Side-chain replacements in a nanobody against acetolactate synthase

The target is acetolactate synthase from Candidatus Kaiserbacteria, possibly a single domain of it: MRYEIRITSENAPGTLYRIAGTMLRKKINIESLHVQEIDPVRHLSQFTIEIFLEPDLMEKLIKQIQRIVEVTEAKYLAIGENGKA

The starting binder is a nanobody of 124 residues: QVQLQESGGGLVQAGGSLKLSCTASGLISSINAMGWFRQIARKKREFVASINSIGGRTNYLDSVKGRFIISRDDAKNTLYLQMNSLKPEDTAVYYCAASPWAGFLRSESDFAYWGQGTQVTVSS

A model of the two together, with the target as the first chain:
């Protein structure tokens, strides 16, 4: 299934690297990635990521993303039923 | 849209138990998480518990962990909150909420649909 993941994080240099590393360790291809600063005063950024993954694996993935120290919130939404690429 | 209806509130003695219910109707296939919030008088509405549709993972406010149990019955589209060992500080209006998102949802802004609330009063 295709998922959108939204991650709110502190805007720190290593955050993208740790998110991408989590995907690589689970052999998940990132199909789309966008990041923008959403609160310049509090230095918060939001990552919007699209992936293909089996529904029952999403909970484990989101838990691992939430353990990243800079991540304040992580959530996901099903956006399609396309198979893995 | 999604409609949520809470029930099960009431008056209970400290140390007692109460079970809240919330029935969802409408476009329920769009719901990927449900939860409970509460509003204690003169305070902001606070997160209590949530449960994801996929995998059934739960999150709890630290102060209710071990006392409150969130669960759901998919066949009835009903969310439950079993509240045990109730304390006077648990007195609040309890709201059922639902979200198209799943994950670690704790903020009001993560939830798109809300019930009208049910009063829980815990007397000492």

The site spans a target helix bearing Glu59, Ile62, Lys63 and Gln66, and strands bearing Glu4, Arg6 and the run from Glu73 to Ala78. The binder meets it mainly with CDR3, whose Ala102 and Phe104 form backbone hydrogen bonds with target Tyr76 and Ala74, while CDR2 lies by the helix. Numbering is sequential along each chain and follows no antibody scheme.

All structures and changes in binding described here come from computer prediction, with no laboratory measurement. Each variant is built on the best design so far, called the incumbent, and compared with it.

The first variant makes two CDR3 replacements, glycine 103 to leucine and aspartate 110 to serine. Gly103 lies in light contact with target Glu59, Ile62 and Ala74 to Tyr76, while Asp110 forms a salt bridge with target Lys75, close to the like charge of Glu73. The pair ranks lower than the starting design and yields no reliable pose. Leucine may crowd the space between helix and strand, or the salt bridge may be missed, and the two effects cannot be separated.

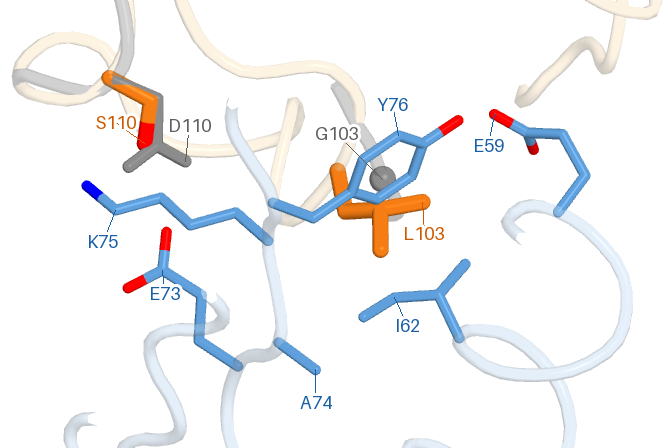
Glycine 103 to leucine and aspartate 110 to serine, overlaid on the earlier pose, with old side chains in gray, new ones in orange and target residues, including Ile62, Glu73 and Lys75, in blue. The close-ups each come from a single predicted structure, whose polar contacts are dashed; some don't hold up in repeat predictions, and the text doesn't count them.

In CDR2, glycine 55 to serine adds a small polar side chain where the binder has no lasting contact with the target. The ranking is essentially unchanged, and the starting design remains the incumbent. Ser55 rests against target Glu59 and hydrogen-bonds to it, but such a bond may do little more than replace bonds to water.

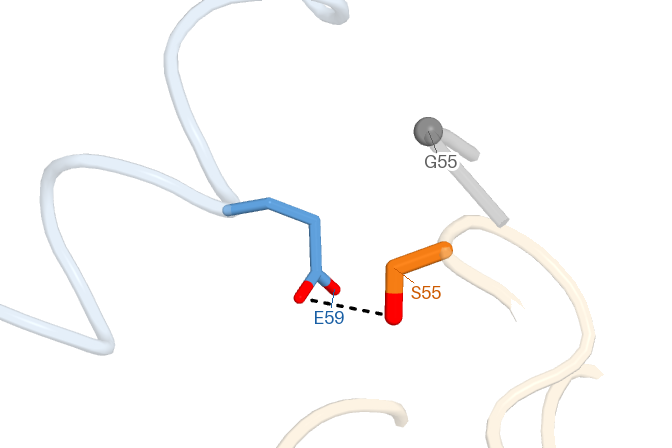
Glycine 55 to serine, with target Glu59.

Leucine 105 to histidine alters a CDR3 residue that lies against target Lys75. This variant is expected to be a weaker binder. Its placement on the target is uncertain, though a plausible reading is that the polar imidazole covers the hydrocarbon stem of the lysine less well than leucine does.

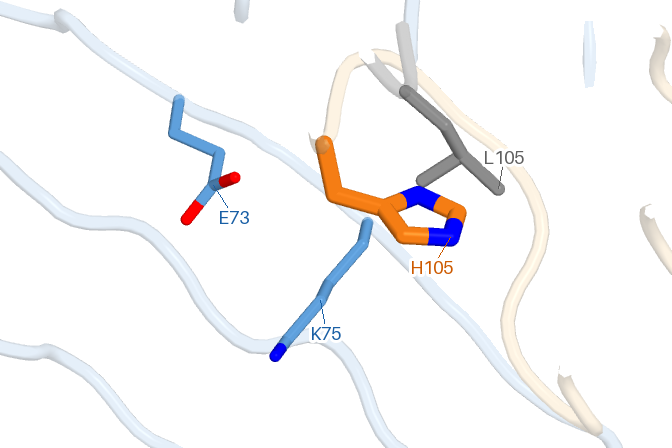
Leucine 105 to histidine, with target Glu73 and Lys75.

Leucine 105 to phenylalanine changes the same neighbor of target Lys75. It ranks far higher and becomes the incumbent. Phe105 lies against both Glu73 and Lys75 of the target, and in CDR2 the binder's Ile54 gains contact with target Glu59. Residues two apart on a strand point the same way, so a broad nonpolar ring can probably cover both of their stems at once.

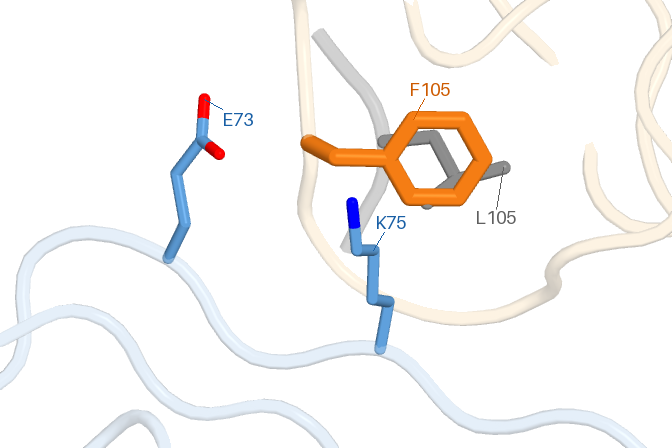
Leucine 105 to phenylalanine, with target Glu73 and Lys75.

Glycine 55 to serine returns, now alongside proline 100 to arginine in CDR3. Gly55 has no steady partner, and Pro100 only grazes target Tyr76 and Leu77. Together the replacements are predicted to stabilize the complex, and both are carried forward. Ser55 sits against target Glu59, and Arg100 against target Leu77. The earlier neutral result for serine suggests that the long arginine side chain supplies the gain, although that test was made on a different incumbent.

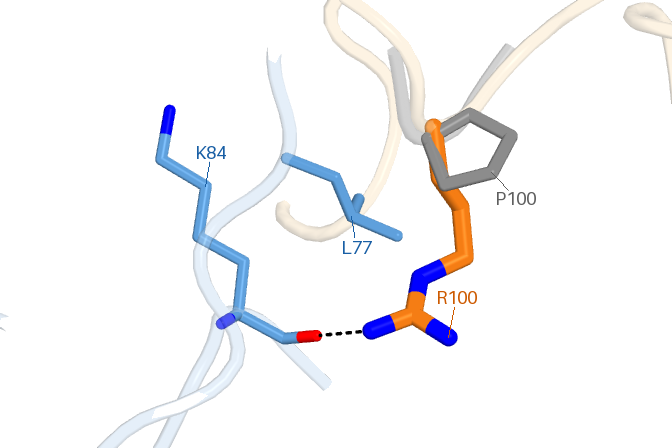
Proline 100 to arginine, with target Leu77 and Lys84.

Serine 30 to proline in CDR1 is combined with glycine 103 to phenylalanine. Ser30 makes no regular contact, whereas Gly103 skims both the helix and the strand of the target. The variant ranks far worse, and no dependable pose emerges. Both variants that enlarge position 103 lose ground, which suggests a lack of room there, but each carries a second replacement, and here proline could be distorting CDR1.

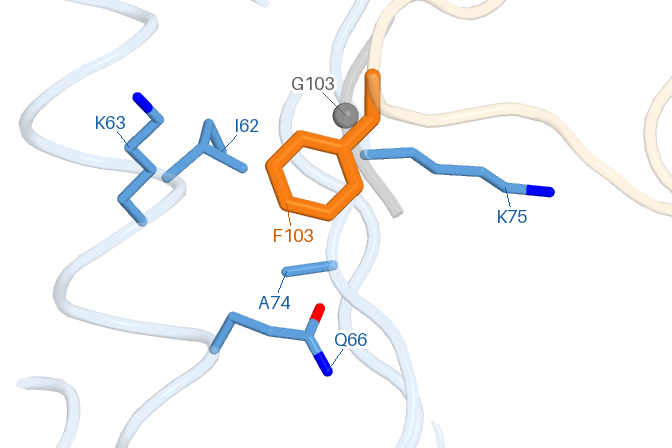
Glycine 103 to phenylalanine, with target Ile62, Lys63, Gln66, Ala74 and Lys75.

Serine 53 to leucine changes a CDR2 residue that has no consistent contact with the target. The result ranks better, so Leu53 joins the incumbent. The leucine finds no steady target partner either, and the contacts do not explain the gain.

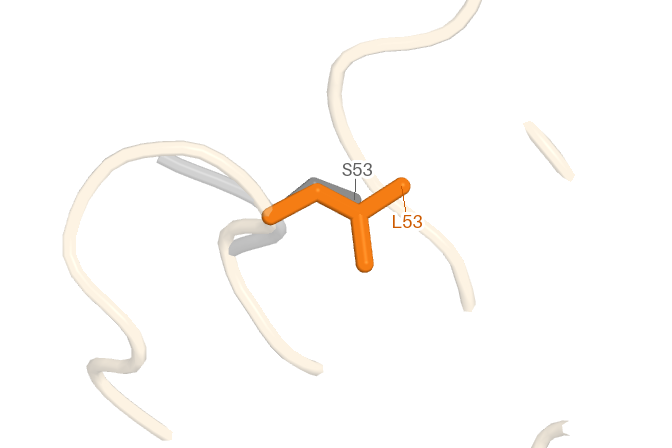
Serine 53 to leucine, with no target residue near enough to draw.

Phenylalanine 104 to methionine replaces a CDR3 ring that, in this incumbent, rests on target Gln66 and Thr72 while its backbone pairs with Ala74. A weaker binder is expected, and Phe104 stays. Met104 keeps the backbone pairing and the Gln66 contact, and adds a backbone hydrogen bond to Gln66, but no longer lies against Thr72. A flexible chain may fill this spot less well than a rigid ring, even with the extra bond.

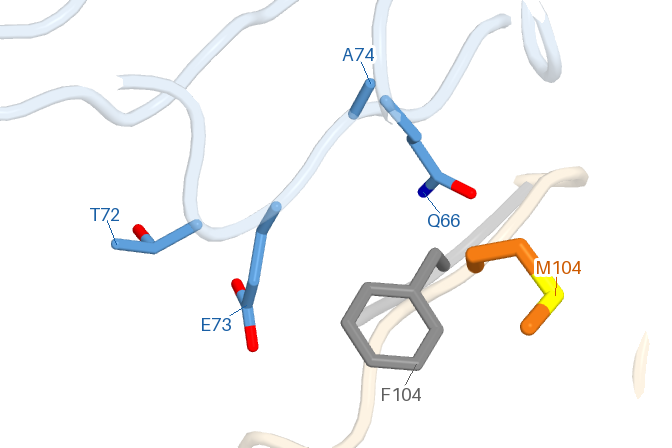
Phenylalanine 104 to methionine, with target Gln66, Thr72, Glu73 and Ala74.

Asparagine 52 to lysine puts a positive charge in CDR2, in place of a side chain that hydrogen-bonds to target Glu59. The variant ranks higher and takes over as incumbent. Lys52 itself holds no steady contact. Binder Ser55 also eases away from target Glu59, and binder Arg106 loses a backbone hydrogen bond to target Glu73, but Phe104 now settles against Ile62 and Lys63 on the target helix. The benefit may come from that reseating of the ring, or from a longer-range attraction between the lysine and Glu59.

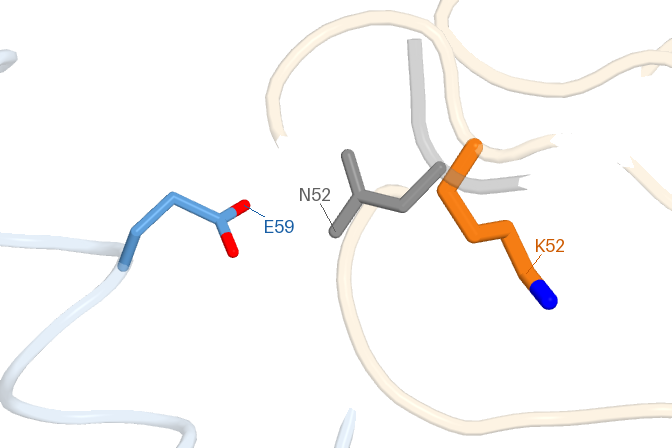
Asparagine 52 to lysine, with target Glu59.

Arginine 100 to tyrosine exchanges the side chain lying on target Leu77 for an aromatic one. This is predicted to destabilize the complex greatly. Tyr100 only brushes target Tyr76 and Leu77, perhaps because a stiff ring cannot follow the path of the flexible arginine. The positive charge is lost as well.

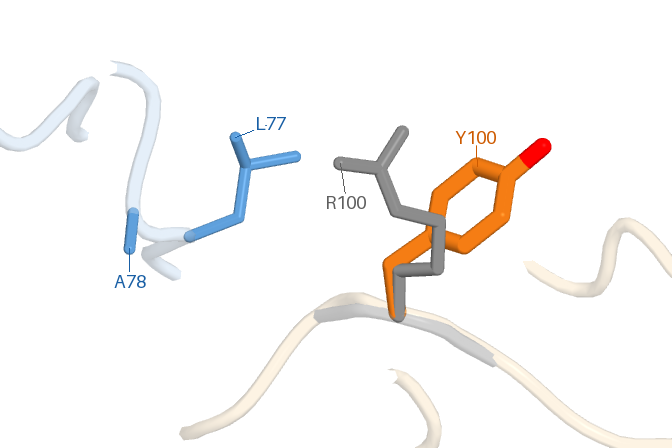
Arginine 100 to tyrosine, with target Leu77 and Ala78.

Another CDR3 variant pairs phenylalanine 104 to glutamine with serine 107 to asparagine. Phe104 covers target Ile62, Lys63 and Gln66 and bonds to the backbone of Ala74, while Ser107 scarcely reaches target Glu73. The combination ranks far lower and cannot be placed with confidence. Losing the nonpolar ring is the likelier cause, in keeping with the methionine result, though Asn107 may contribute.

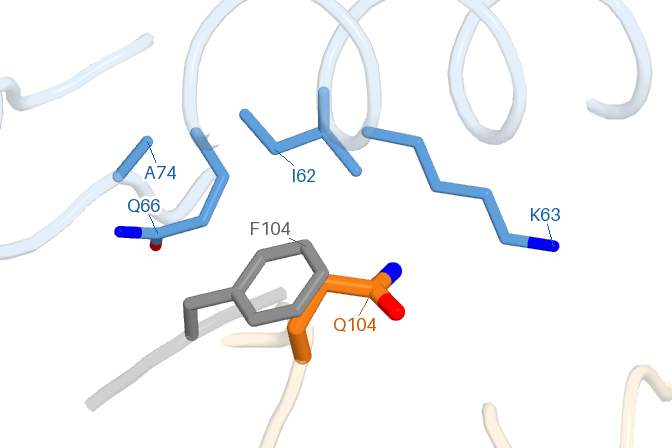
Phenylalanine 104 to glutamine, with target Ile62, Lys63, Gln66 and Ala74.

Phenylalanine 105 to valine and arginine 106 to leucine change adjacent residues, the first lying on target Lys75 and the second just reaching target Glu73. The variant is expected to be a much weaker binder, and its pose is unresolved. Valine is probably too short to cover the lysine, but the effect of removing Arg106 is not tested separately.

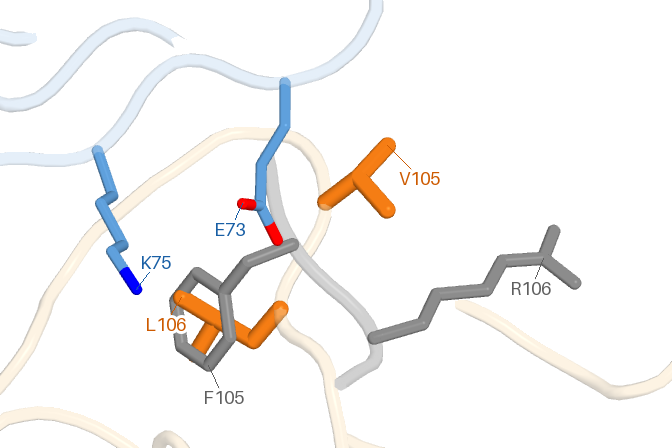
Phenylalanine 105 to valine and arginine 106 to leucine, with target Glu73 and Lys75.

Serine 55 to phenylalanine places a large ring where the incumbent makes only glancing contact with target Glu59. It ranks far worse. Phe55 does lie against Glu59, and binder Arg57 gains a salt bridge to that glutamate, but binder Ile54 loses its contact there. The ring seems to rearrange how CDR2 meets the helix, at a cost that the new contacts do not repay.

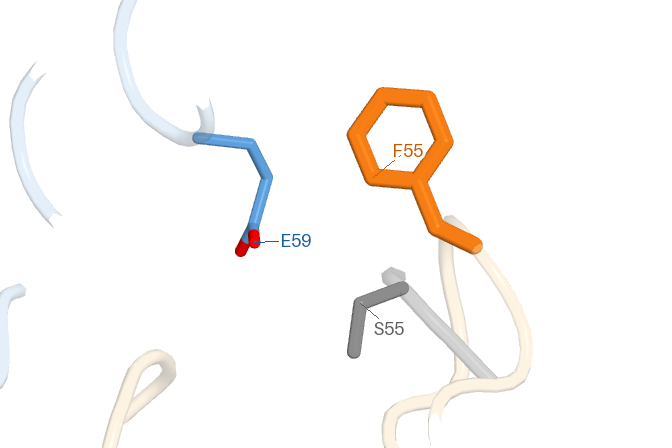
Serine 55 to phenylalanine, with target Glu59.

Phenylalanine 105 to glutamate swaps the ring on target Lys75 for a negative charge. The prediction is a strongly destabilized complex. Glu105 finds no lasting partner and the pose shifts. Binder Lys52 forms a salt bridge with target Glu59, binder Ile54 moves from target Glu59 to Pro55, and binder Phe104 leaves target Ile62 and Lys63. Position 105 appears to need nonpolar surface more than a countercharge, and nearby target Glu73 may repel an acid.

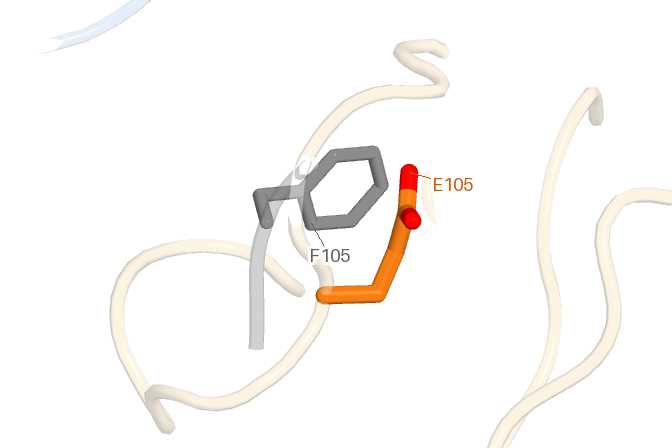
Phenylalanine 105 to glutamate, with the old binder overlaid on the new pose and no target residue near enough to draw.

Tryptophan 101 to arginine is tried with aspartate 110 to asparagine. In CDR3, Trp101 spreads over target Glu4, Arg6, Lys75, Tyr76 and Leu77, while Asp110 touches and forms a salt bridge with target Lys75, near Glu73. This variant ranks far lower, with no trustworthy pose. It gives up both a broad flat surface and a charge pair, and either loss could account for the result.

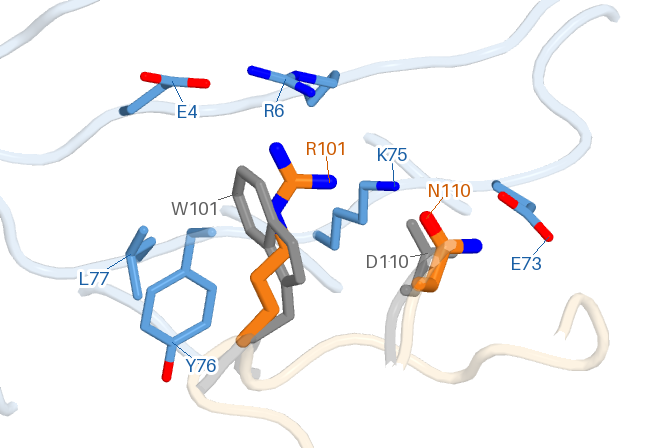
Tryptophan 101 to arginine and aspartate 110 to asparagine, overlaid on the earlier pose, with target Glu4, Arg6, Glu73 and Lys75 to Leu77.

Arginine 100 to proline restores the starting residue in place of the side chain that contacts target Leu77. A much weaker binder is expected, and the complex is not modelled with confidence. This supports a real contribution from Arg100. Earlier designs hold a pose with proline here, so the replacements made since may have increased the reliance on arginine.

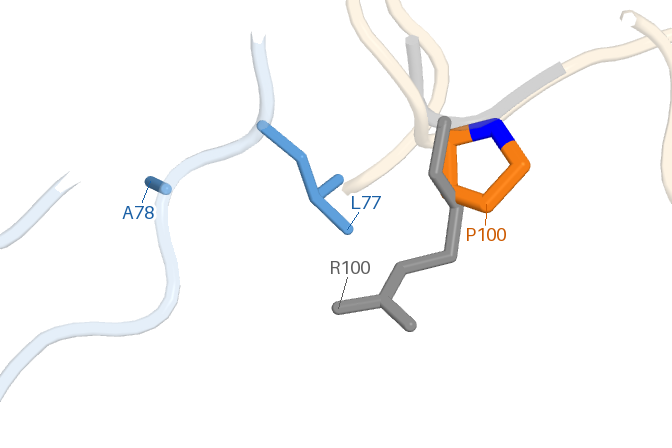
Arginine 100 to proline, overlaid on the earlier pose, with target Leu77 and Ala78.

Arginine 100 to threonine offers target Leu77 a short, branched neighbor in place of the long one. It ranks far worse and gives no reliable placement. Taken with tyrosine and proline, this suggests that the position needs flexible reach, positive charge or both.

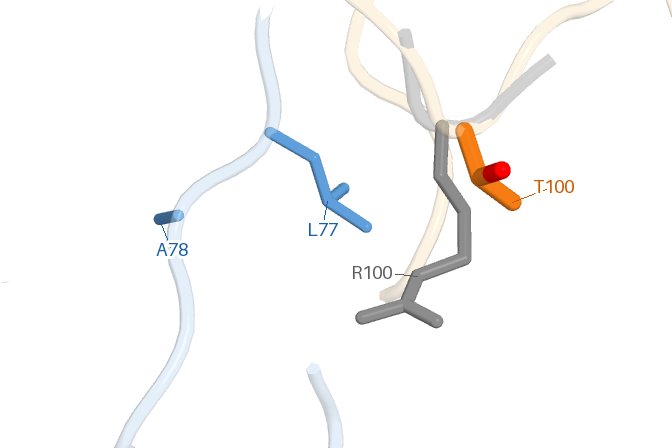
Arginine 100 to threonine, with target Leu77 and Ala78.

Tryptophan 101 to leucine changes only the residue that spans target Glu4, Arg6 and Lys75 to Leu77. The replacement is predicted to destabilize the complex severely, leaving the pose uncertain. Nonpolar character alone is apparently not enough, and the width of the indole is probably what lets one side chain cover two strands.

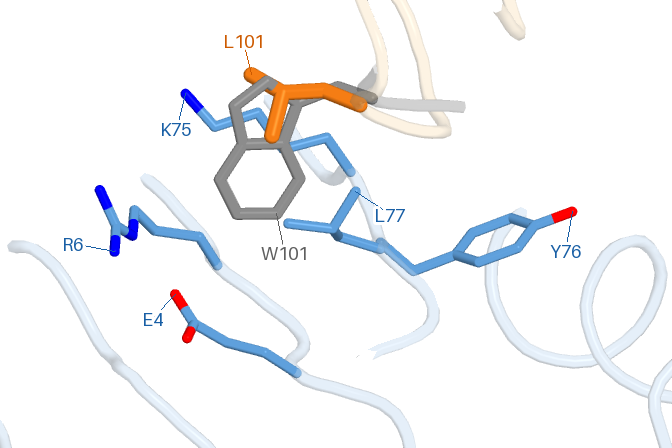
Tryptophan 101 to leucine, overlaid on the earlier pose, with target Glu4, Arg6 and Lys75 to Leu77.

Serine 55 to glutamate puts an acid at the CDR2 position that lightly touches target Glu59. The variant ranks lower and is not kept. Glu55 forms a salt bridge with target Lys63 but also sits close to Glu59, and repulsion between the two acids likely outweighs the new pairing.

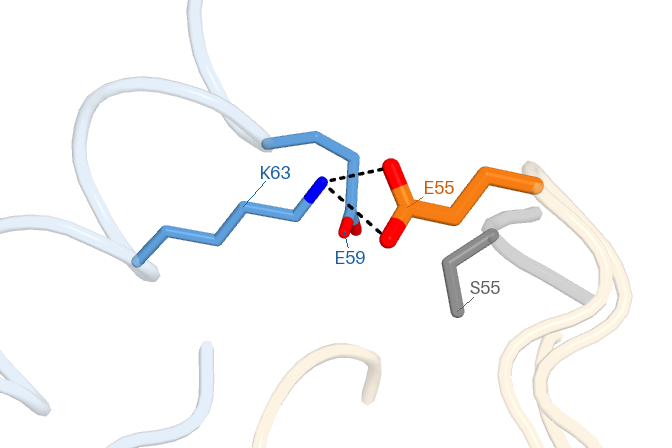
Serine 55 to glutamate, with target Glu59 and Lys63.

The best design overall is the remaining incumbent: QVQLQESGGGLVQAGGSLKLSCTASGLISSINAMGWFRQIARKKREFVASIKLISGRTNYLDSVKGRFIISRDDAKNTLYLQMNSLKPEDTAVYYCAASRWAGFFRSESDFAYWGQGTQVTVSS

It carries asparagine 52 to lysine, serine 53 to leucine, glycine 55 to serine, proline 100 to arginine and leucine 105 to phenylalanine. It ranks far higher than the starting design, and its interface is predicted with confidence.

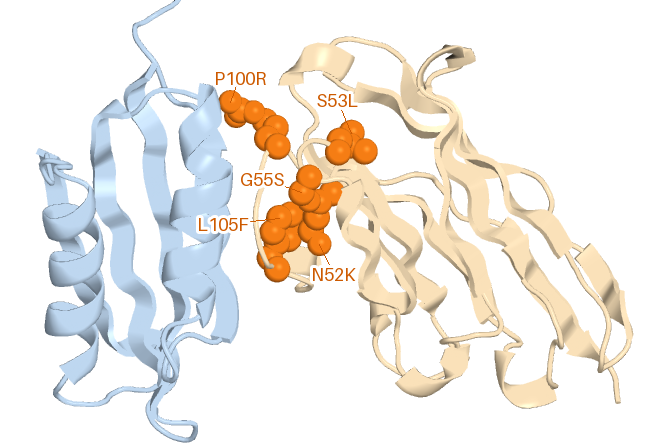
The whole final complex, with the target in pale blue, the binder in pale orange and the side chains that differ from the start as orange spheres.

Against this target, the predictions favor a CDR3 that pairs its backbone with target Ala74 and Tyr76 and lays aromatic rings over the surrounding side chains, many of them charged. Binder Trp101 covers the strands, Phe104 meets the helix at target Ile62, Lys63 and Gln66, and Phe105 lies on target Lys75. Every smaller or more polar substitute tried at these three positions ranks lower. Arginine is preferred at binder position 100, beside target Leu77. Gly103 and the salt bridge from Asp110 to target Lys75 also seem worth keeping, although they are changed only together with other residues.

In CDR2, the predictions favor Lys52 and Leu53, though neither has a steady target contact, along with Ile54 against target Glu59 and a small, uncharged residue at position 55. They argue against bulk at binder position 55 and probably 103, and against acids at 55 and 105, where the nearby target lysine has a glutamate beside it. An added hydrogen bond or salt bridge is by itself a poor guide on this surface, since several variants gain one and rank no higher.